Engineer: The target is the intracellular proteinase inhibitor BsuPI domain-containing protein from a Caldilineae bacterium: MGSTPIHPRYPLRASGVIQWPYPESLMNLQEIPLNFDAGPLRIERMAVHPYPDLKRLWVRIQLSAFERPPNVLLQCLDADGREVAEMLLVEWRDPYISLTMHLRNGIAGGSYTLRAELARDEELLDSKEYPFILEFREVEEASP

The starting antibody Fv, numbered sequentially along each chain, is: VH: DVQLQESGPGLVKPSQSLSLTCTVTGYSNEKSALWNWIRQFPGNELEWMGYITYNGYTNYNPSLKSRISITRDTSKNQFFLQLNPVTTEDTATYYCAREDWLNPGKTYWGQGTLVTVSA VL: DIKMTQSPSLMSASPGEKVTMTCSASSSIDPIYWYQQKPRSSPKPWIYLTSILLSGVPARFSGSGSGTSYSLTISSMEAEDAATYYCQQQDNSSATFGAGTKLEIK

This is the structural model for those sequences.
């Protein structure tokens, strides 16, 4: 059931050049250290900030670090589960996402959900939902 | 509250390395924080240099990518800028700044430190 | 990468005058930020989400715009408003600043 950990190895020299210490004759697939993934890619945090016009959403998403970029599907769903906005980010390279989504039929004070899904190589990697009310809220000040 | 202070040599010779420290007080290392370096040239132009995150992810201005390194020491609530090599065109006031990715109104800047690059 | 262009680079206003300065982007962005900087001080966040004043910012300030064109307006200039104002965008978490508009009191 458990996965074999991949242990990245990159010795640094005084010149700052990374040199792999393994001669070719000692290499096999099970013994080659692979340094391609920083860990499971996931959605760490999300925030939704409705604009004062209540027709747009400023969306901020924090992904875990990655080397291979995912596709990111964003959907805003109303209380009945109907899609009122959608956006697809293809092979998105920045784990810190900032964008504006436009609502088709936003109702002030209504209940909505932002759903985010990460996929790579046609595999679903993570899915998170962020429920919110469509109302403008000023950003909280730093607390004393 | 969060306070940031830059420190390091104010004078650096061309072709050498610029190294600065940002010391953070009054705050723990939250996962939504971006720890930035920004510089301001003598003509007042601002340039974002890059940031580092809680888990060591870095993002650099493409114009600096061959010369910049941002690192951190979580045990001392510090993060560091290294720019190598420098020219006189790197003379600027250097700021460190904390940004909260999820709450964009919570941004804190240091006081800035002038670095002069001259022979 | 997105280029931010601010206009004018320098302007003056007498107390009580309406002041408007602009920020243009090379491609569509939404939203933007504004910073105020006084001499020997670091930039201070001033307006976020294009139009929302940070705490402590006087109500005479306003921000507007969308897409590639934005503005900051002071409805009635006061001496304390003399400063340099920067617009900023954050695309892919990179921060890009405009070159600034320096506002002086006559």
């Amino acid at each position: 059931m458990g996965s074999t950990p991949i242990h990245p190895r990159y010795p640094l020299r005084a010149s700052g050049v990374i040199q792999w210490p393994y001669p070719e004759s000692l290499m096999n697939l099970q013994e080659i250290p692979l340094n391609f993934d920083a860990g499971p890619l996931r959605i760490e945090r999300m925030a939704v900030h409705p604009y004062p016009d209540l027709k747009r959403l400023w969306v901020r998403i924090q992904l875990s670090a990655f080397e291979r970029p995912p596709n990111v599907l964003l959907q805003c769903l109303d209380a009945d589960g109907r899609e009122v906005a959608e956006m697809l980010l293809v092979e998105w390279r920045d784990p810190y996402i900032s964008l504006t989504m436009h609502l088709r039929n936003g109702i002030a004070g209504g209940s909505y959900t932002l759903r985010a899904e990460l996929a790579r190589d046609e595999e679903l990697l993570d899915s998170k939902e962020y429920p919110f009310i469509l109302e403008f809220r000023e950003v909280e000040e730093a607390s004393p | 509250d969060v306070q940031l202070q830059e420190s390091g040599p104010g004078l650096v010779k061309p072709s050498q390395s610029l190294s600065l420290t940002c010391t953070v007080t009054g705050y723990s290392n939250e996962k939504s924080a971006l720890w930035n370096w920004i510089r301001q040239f003598p003509g007042n132009e601002l340039e974002w240099m890059g940031y580092i995150t809680y888990n060591g992810y870095t993002n650099y201005n493409p114009s600096l990518k061959s010369r910049i390194s941002i690192t951190r020491d979580t045990s001392k609530n510090q993060f560091f800028l290294q720019l190598n090599p420098v020219t006189t065109e790197d003379t600027a006031t250097y700021y460190c700044a904390r940004e909260d990715w999820l709450n964009p109104g919570k941004t804190y800047w240091g006081q800035g430190t002038l670095v002069t690059v001259s022979a | 990468d997105i280029k931010m262009t601010q206009s004018p680079s320098l302007m003056s206003a007498s107390p009580g005058e309406k002041v408007t300065m602009t920020c243009s982007a090379s491609s569509s962005i939404d939203p933007i930020y504004w910073y105020q900087q006084k001499p020997r001080s670091s930039p201070k966040p001033w307006i976020y989400l294009t139009s929302i004043l940070l705490s402590g910012v006087p109500a005479r300030f306003s921000g507007s715009g969308s897409g590639t064109s934005y503005s900051l307006t002071i409805s009635s200039m006061e001496a304390e408003d003399a400063a340099t104002y920067y617009c900023q965008q954050q695309d892919n978490s990179s921060a890009t600043f405009g070159a600034g508009t320096k506002l002086e009191i006559k």

Analyst: All structures and binding outcomes here are computed predictions, not measurements.

Engineer: What is the binding consequence of heavy-chain Tyr54 to Phe and Asn59 to Leu, with light-chain Leu49 to Ile?

Analyst: Reduced binding is predicted. Phe lacks the hydroxyl for Tyr54's hydrogen bond to target Glu44, and Ile reshapes a contact with target Tyr51 and Trp58. Without a reliable pose, the cause stays open.

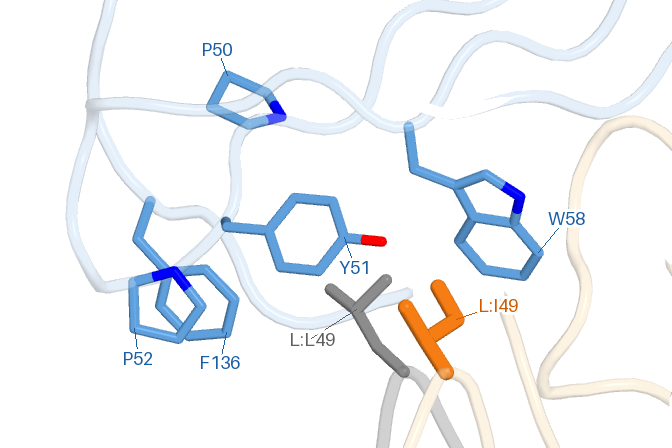
Light-chain Leu49 to Ile near target Tyr51 and Trp58, with the old side chain gray, the new orange and the target blue. Here and below, any dashes link polar atoms that lie close in one sampled model; the text goes by what most predictions agree on, which may be fewer bonds.

Engineer: Would heavy-chain Leu102 to Asn be a step backward?

Analyst: Yes, predicted binding worsens. In CDR-H3, Leu rests against target Arg45, Ala47 and Arg60, its backbone hydrogen-bonding to His49. Asn only grazes His49 in a shifted pose, suggesting this patch needs a nonpolar partner.

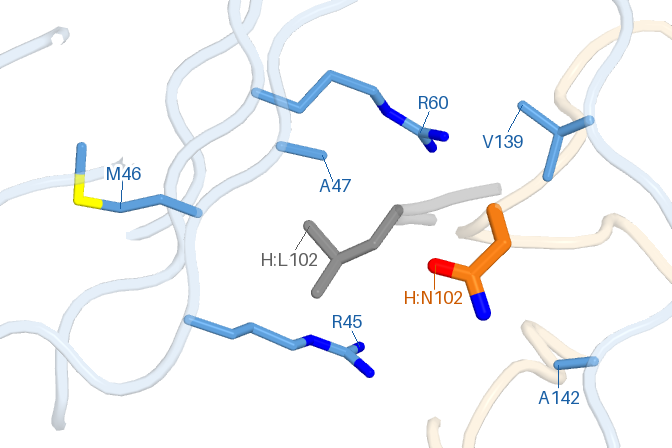
Heavy-chain Leu102 to Asn near target Arg45, Ala47 and Arg60.

Engineer: What happens with light-chain Pro31 to Ala?

Analyst: Predicted binding goes down. Pro lies against target Tyr51 and Trp58. Ala offers less surface and may loosen CDR-L1, though its placement is uncertain.

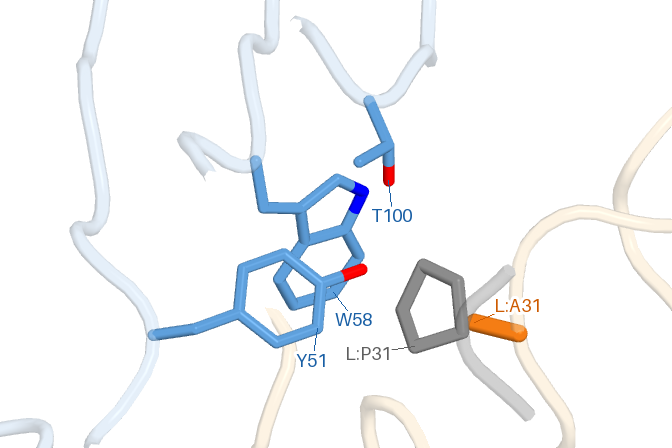
Light-chain Pro31 to Ala near target Tyr51 and Trp58.

Engineer: With heavy-chain Tyr54 to Phe, plus light-chain Asp30 to Leu and Leu49 to Asn, would binding suffer?

Analyst: Yes, severely, in the prediction. No dependable pose emerges, but Leu cannot keep Asp30's salt bridge to target Arg56, and Asn puts a polar group where Leu49 met aromatic rings.

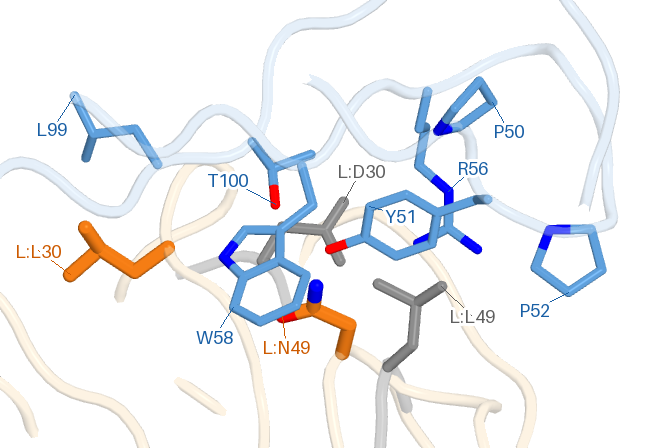
Light-chain Leu49 to Asn and Asp30 to Leu near target Tyr51, Arg56 and Trp58.

Engineer: Is a design with heavy-chain Ser32 to Ala and Gly105 to Val, plus light-chain Ser93 to Leu, going to bind worse?

Analyst: Yes, it is modelled as worse. Val reaches target Glu141, but the pose moves. Light-chain position 93 loses its backbone hydrogen bond to target Asp94, and heavy-chain Trp101 its bond to target Ile61.

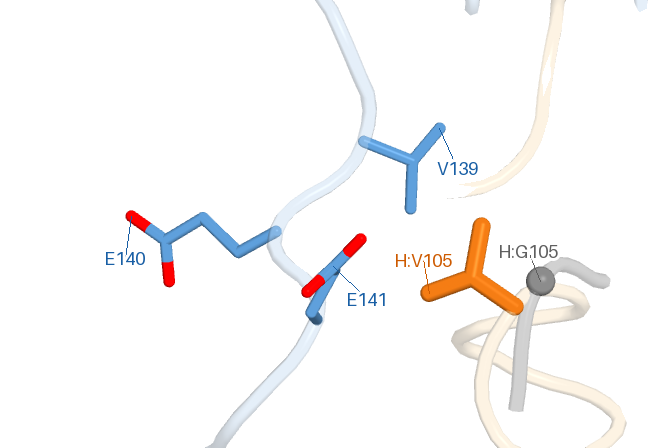
Heavy-chain Gly105 to Val near target Val139, Glu140 and Glu141.

Engineer: Should I prioritize heavy-chain Tyr54 to Val with light-chain Asp30 to Ser and Tyr33 to Leu?

Analyst: No, predicted binding falls. The pose is unresolved, but the replaced side chains made polar links to target Glu44, Arg56 and Arg60, respectively. Any of those losses could matter.

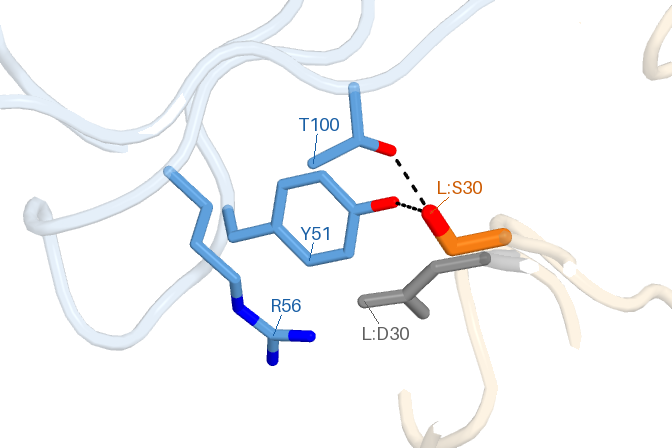
Light-chain Asp30 to Ser near target Tyr51, Arg56 and Thr100.

Engineer: How would you summarise light-chain Tyr33 to Phe alone?

Analyst: Weaker predicted binding. Tyr touches target Trp58 and hydrogen-bonds to Arg60. Phe keeps the ring, so the hydroxyl probably matters, although no trustworthy pose confirms this.

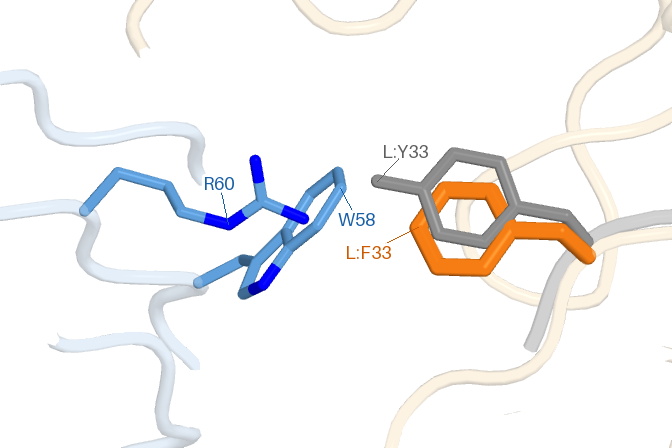
Light-chain Tyr33 to Phe near target Trp58 and Arg60.

Engineer: Would heavy-chain Ser32 to Phe and Tyr108 to Gln, with light-chain Asn92 to Gly, set us back?

Analyst: Yes, predicted binding worsens sharply, with no settled pose. Phe might crowd target Gln62, which Ser only brushed, while Tyr108's contact with target Ala142 and Asn92's with Asp94 are put at risk.

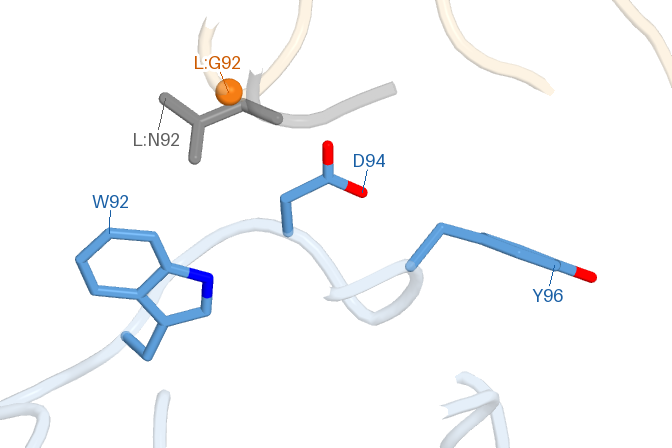
Light-chain Asn92 to Gly near target Trp92, Asp94 and Tyr96.

Engineer: What happens with heavy-chain Asn59 to His, plus light-chain Tyr48 to Gln and Gln90 to Glu?

Analyst: Binding is expected to drop steeply. Framework Tyr48 rested on target Val139 and hydrogen-bonded to its backbone; Gln90 bonded to target Arg60. Glu might seem suited to arginine, but an uncertain pose leaves these effects inseparable.

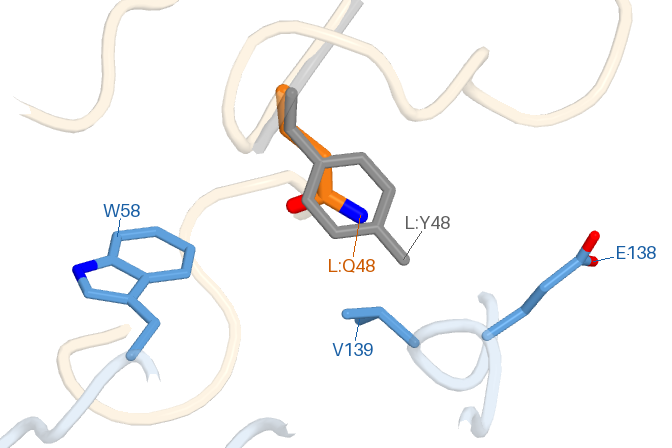
Light-chain Tyr48 to Gln near target Trp58, Glu138 and Val139.

Engineer: Would binding suffer from heavy-chain Tyr51 to Met and Asn55 to Val, with light-chain Ile52 to Val?

Analyst: No, predicted binding improves greatly, making this the incumbent. Light-chain Val52 keeps Ile's contacts with target Pro52 and Phe136, and neither new heavy-chain residue steadily touches the target. The gain may come from repositioning: heavy-chain Tyr57 now hydrogen-bonds to target Asp94, although heavy-chain Tyr54 loses target Glu44.

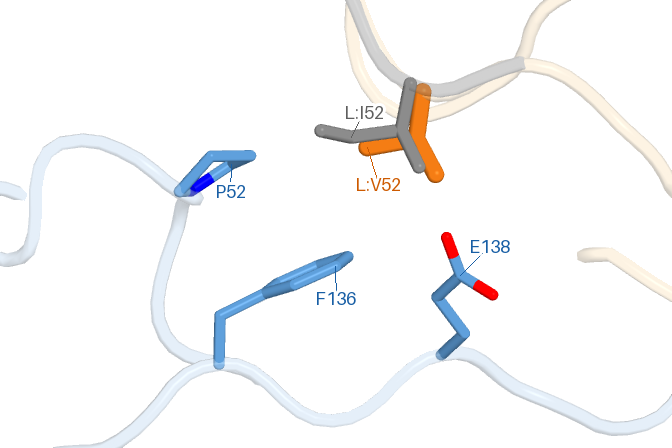
Light-chain Ile52 to Val near target Pro52, Phe136 and Glu138.

Engineer: Will that incumbent bind worse with heavy-chain Tyr108 to Met, plus light-chain Pro31 to Tyr and Asp91 to Phe?

Analyst: Yes, worse by prediction. Tyr31 still meets target Tyr51 and Trp58, but Met108 and Phe91 find no lasting partner. As the pose shifts, heavy-chain Trp101 loses target Ile97, Ser98 and its bond to Ile61.

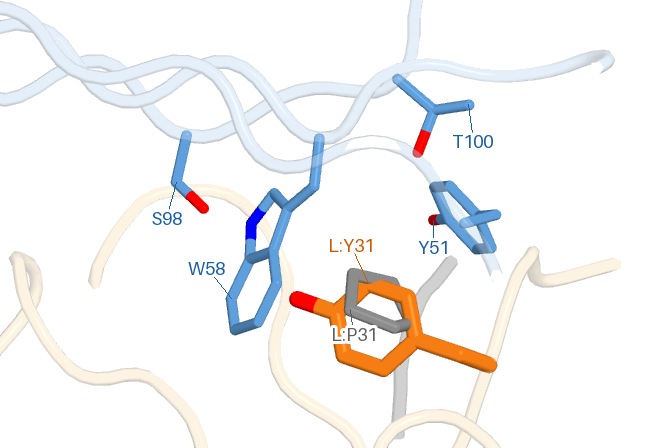
Light-chain Pro31 to Tyr near target Tyr51 and Trp58.

Engineer: Does heavy-chain Thr53 to Arg and Asn103 to Leu, with light-chain Leu54 to Ser, deserve priority?

Analyst: No, computed binding falls. Arg keeps contact with target Tyr96 and Leu103 settles against target Val139, but Ser gives up target Glu141. Heavy-chain Leu34 also leaves target Tyr96, so the losses may outweigh the added packing.

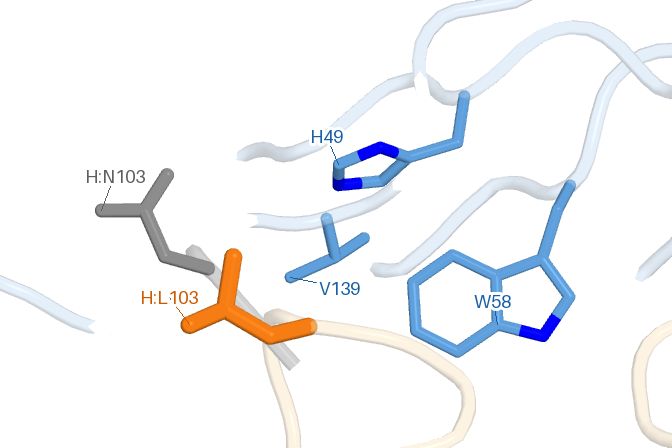
Heavy-chain Asn103 to Leu near target His49, Trp58 and Val139.

Engineer: What is the consequence of heavy-chain Leu102 to Asn in this incumbent?

Analyst: Reduced predicted binding again. Packing against target Arg45 and the backbone bond to His49 give way to glancing contacts. Two backgrounds now favor Leu over this polar residue.

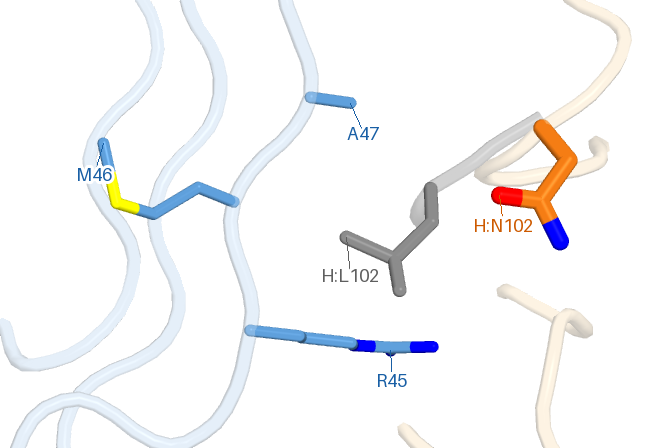
Heavy-chain Leu102 to Asn near target Arg45, Met46 and Ala47.

Engineer: Would heavy-chain Val55 to Asp and Trp101 to Phe, with light-chain Ser93 to Leu, be a step backward?

Analyst: No, a predicted step forward, and the new incumbent. Asp55 adds a hydrogen bond to target Tyr96. The smaller Phe101 keeps target Arg60 and Tyr96, trading Ile97, Ser98 and the Ile61 hydrogen bond for packing against Ile61 and Gln62. Leu93 stays against target Tyr96 but gives up bonds to Asp94. It also appeared in a losing design, and no substitution here can be credited alone.

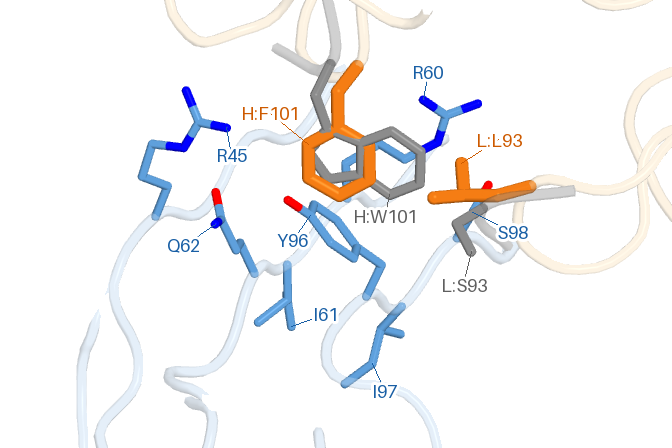
Heavy-chain Trp101 to Phe and light-chain Ser93 to Leu near target Arg60, Ile61, Gln62 and Tyr96.

Engineer: What happens with heavy-chain Leu102 to Met, plus light-chain Asp30 to Val and Ser51 to Gly?

Analyst: Predicted binding goes down. Met adds contacts with target Met46 and Arg60, but Val forfeits Asp30's salt bridge to target Arg56 and hydrogen bonds to Thr100 and His102. That loss is the likelier cause, since Gly, like Ser, merely skims target Pro52.

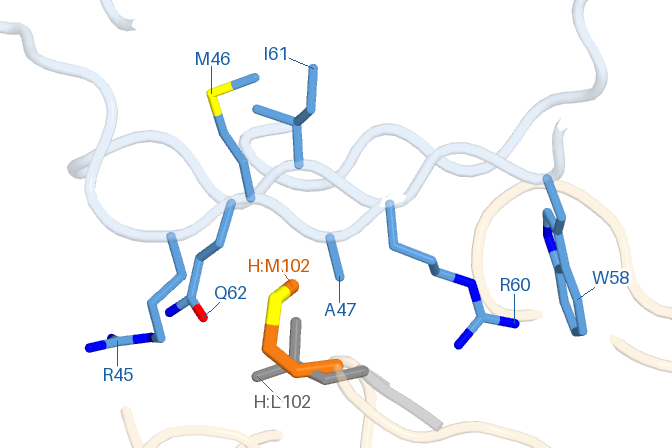
Heavy-chain Leu102 to Met near target Arg45, Met46, Ala47 and Arg60.

Engineer: If heavy-chain Met51 to Tyr were made, would binding suffer?

Analyst: No, modelled binding improves, so the reversion is kept. Met had no stable contact, and Tyr only grazes target Tyr96. The benefit may be indirect, as heavy-chain Phe101 gains target Ile97 and light-chain Leu93 gains target Ser98.

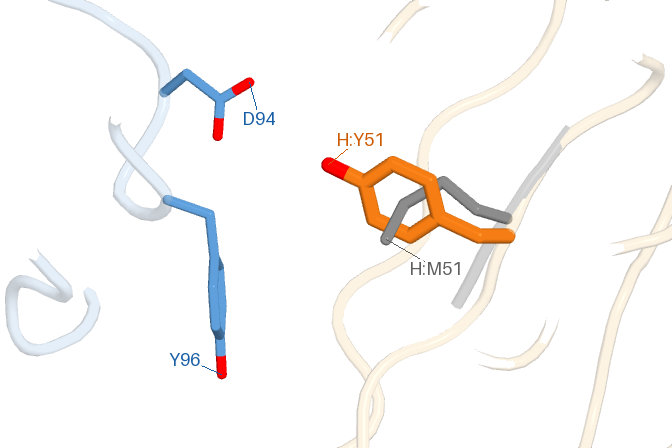
Heavy-chain Met51 to Tyr near target Asp94 and Tyr96.

Engineer: Which design is best overall?

Analyst: That last one, predicted to bind far better than the start, with a confidently modelled interface. It carries heavy-chain Asn55 to Asp and Trp101 to Phe, plus light-chain Ile52 to Val and Ser93 to Leu: VH: DVQLQESGPGLVKPSQSLSLTCTVTGYSNEKSALWNWIRQFPGNELEWMGYITYDGYTNYNPSLKSRISITRDTSKNQFFLQLNPVTTEDTATYYCAREDFLNPGKTYWGQGTLVTVSA VL: DIKMTQSPSLMSASPGEKVTMTCSASSSIDPIYWYQQKPRSSPKPWIYLTSVLLSGVPARFSGSGSGTSYSLTISSMEAEDAATYYCQQQDNLSATFGAGTKLEIK

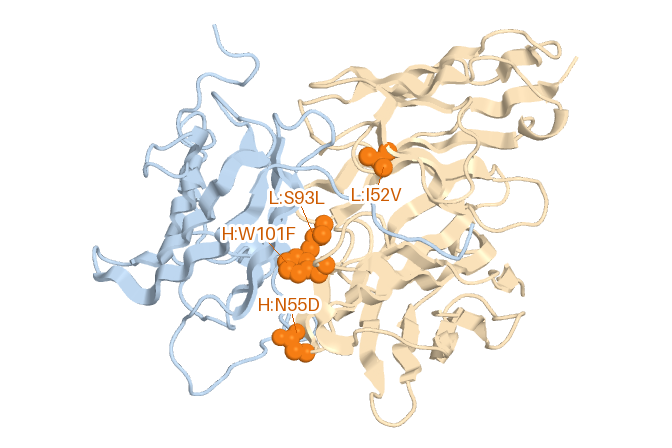
The final complex, target pale blue and binder pale orange, with side chains differing from the start as orange spheres.

Engineer: What does this target want from a binder?

Analyst: The predictions favor an aromatic at heavy-chain 101 against target Arg60 through Gln62, with nonpolar Leu102 beside it covering target Arg45 and Ala47. Around target Asp94 and Tyr96, they favor rings and hydrogen-bonding groups: heavy-chain Tyr51, Asp55 and Tyr57, and light-chain Asn92.

Elsewhere on the light chain, they favor Pro31 and Leu49 against the target's Tyr51 and Trp58 patch, acidic Asp30 facing target Arg56, and tyrosines at 33 and 48. Support for Asp30, Tyr48 and Leu49 comes only from contacts and combined substitutions. The clearest things to avoid are Asn at heavy-chain 102, shrinking light-chain Pro31 and removing light-chain Tyr33's hydroxyl.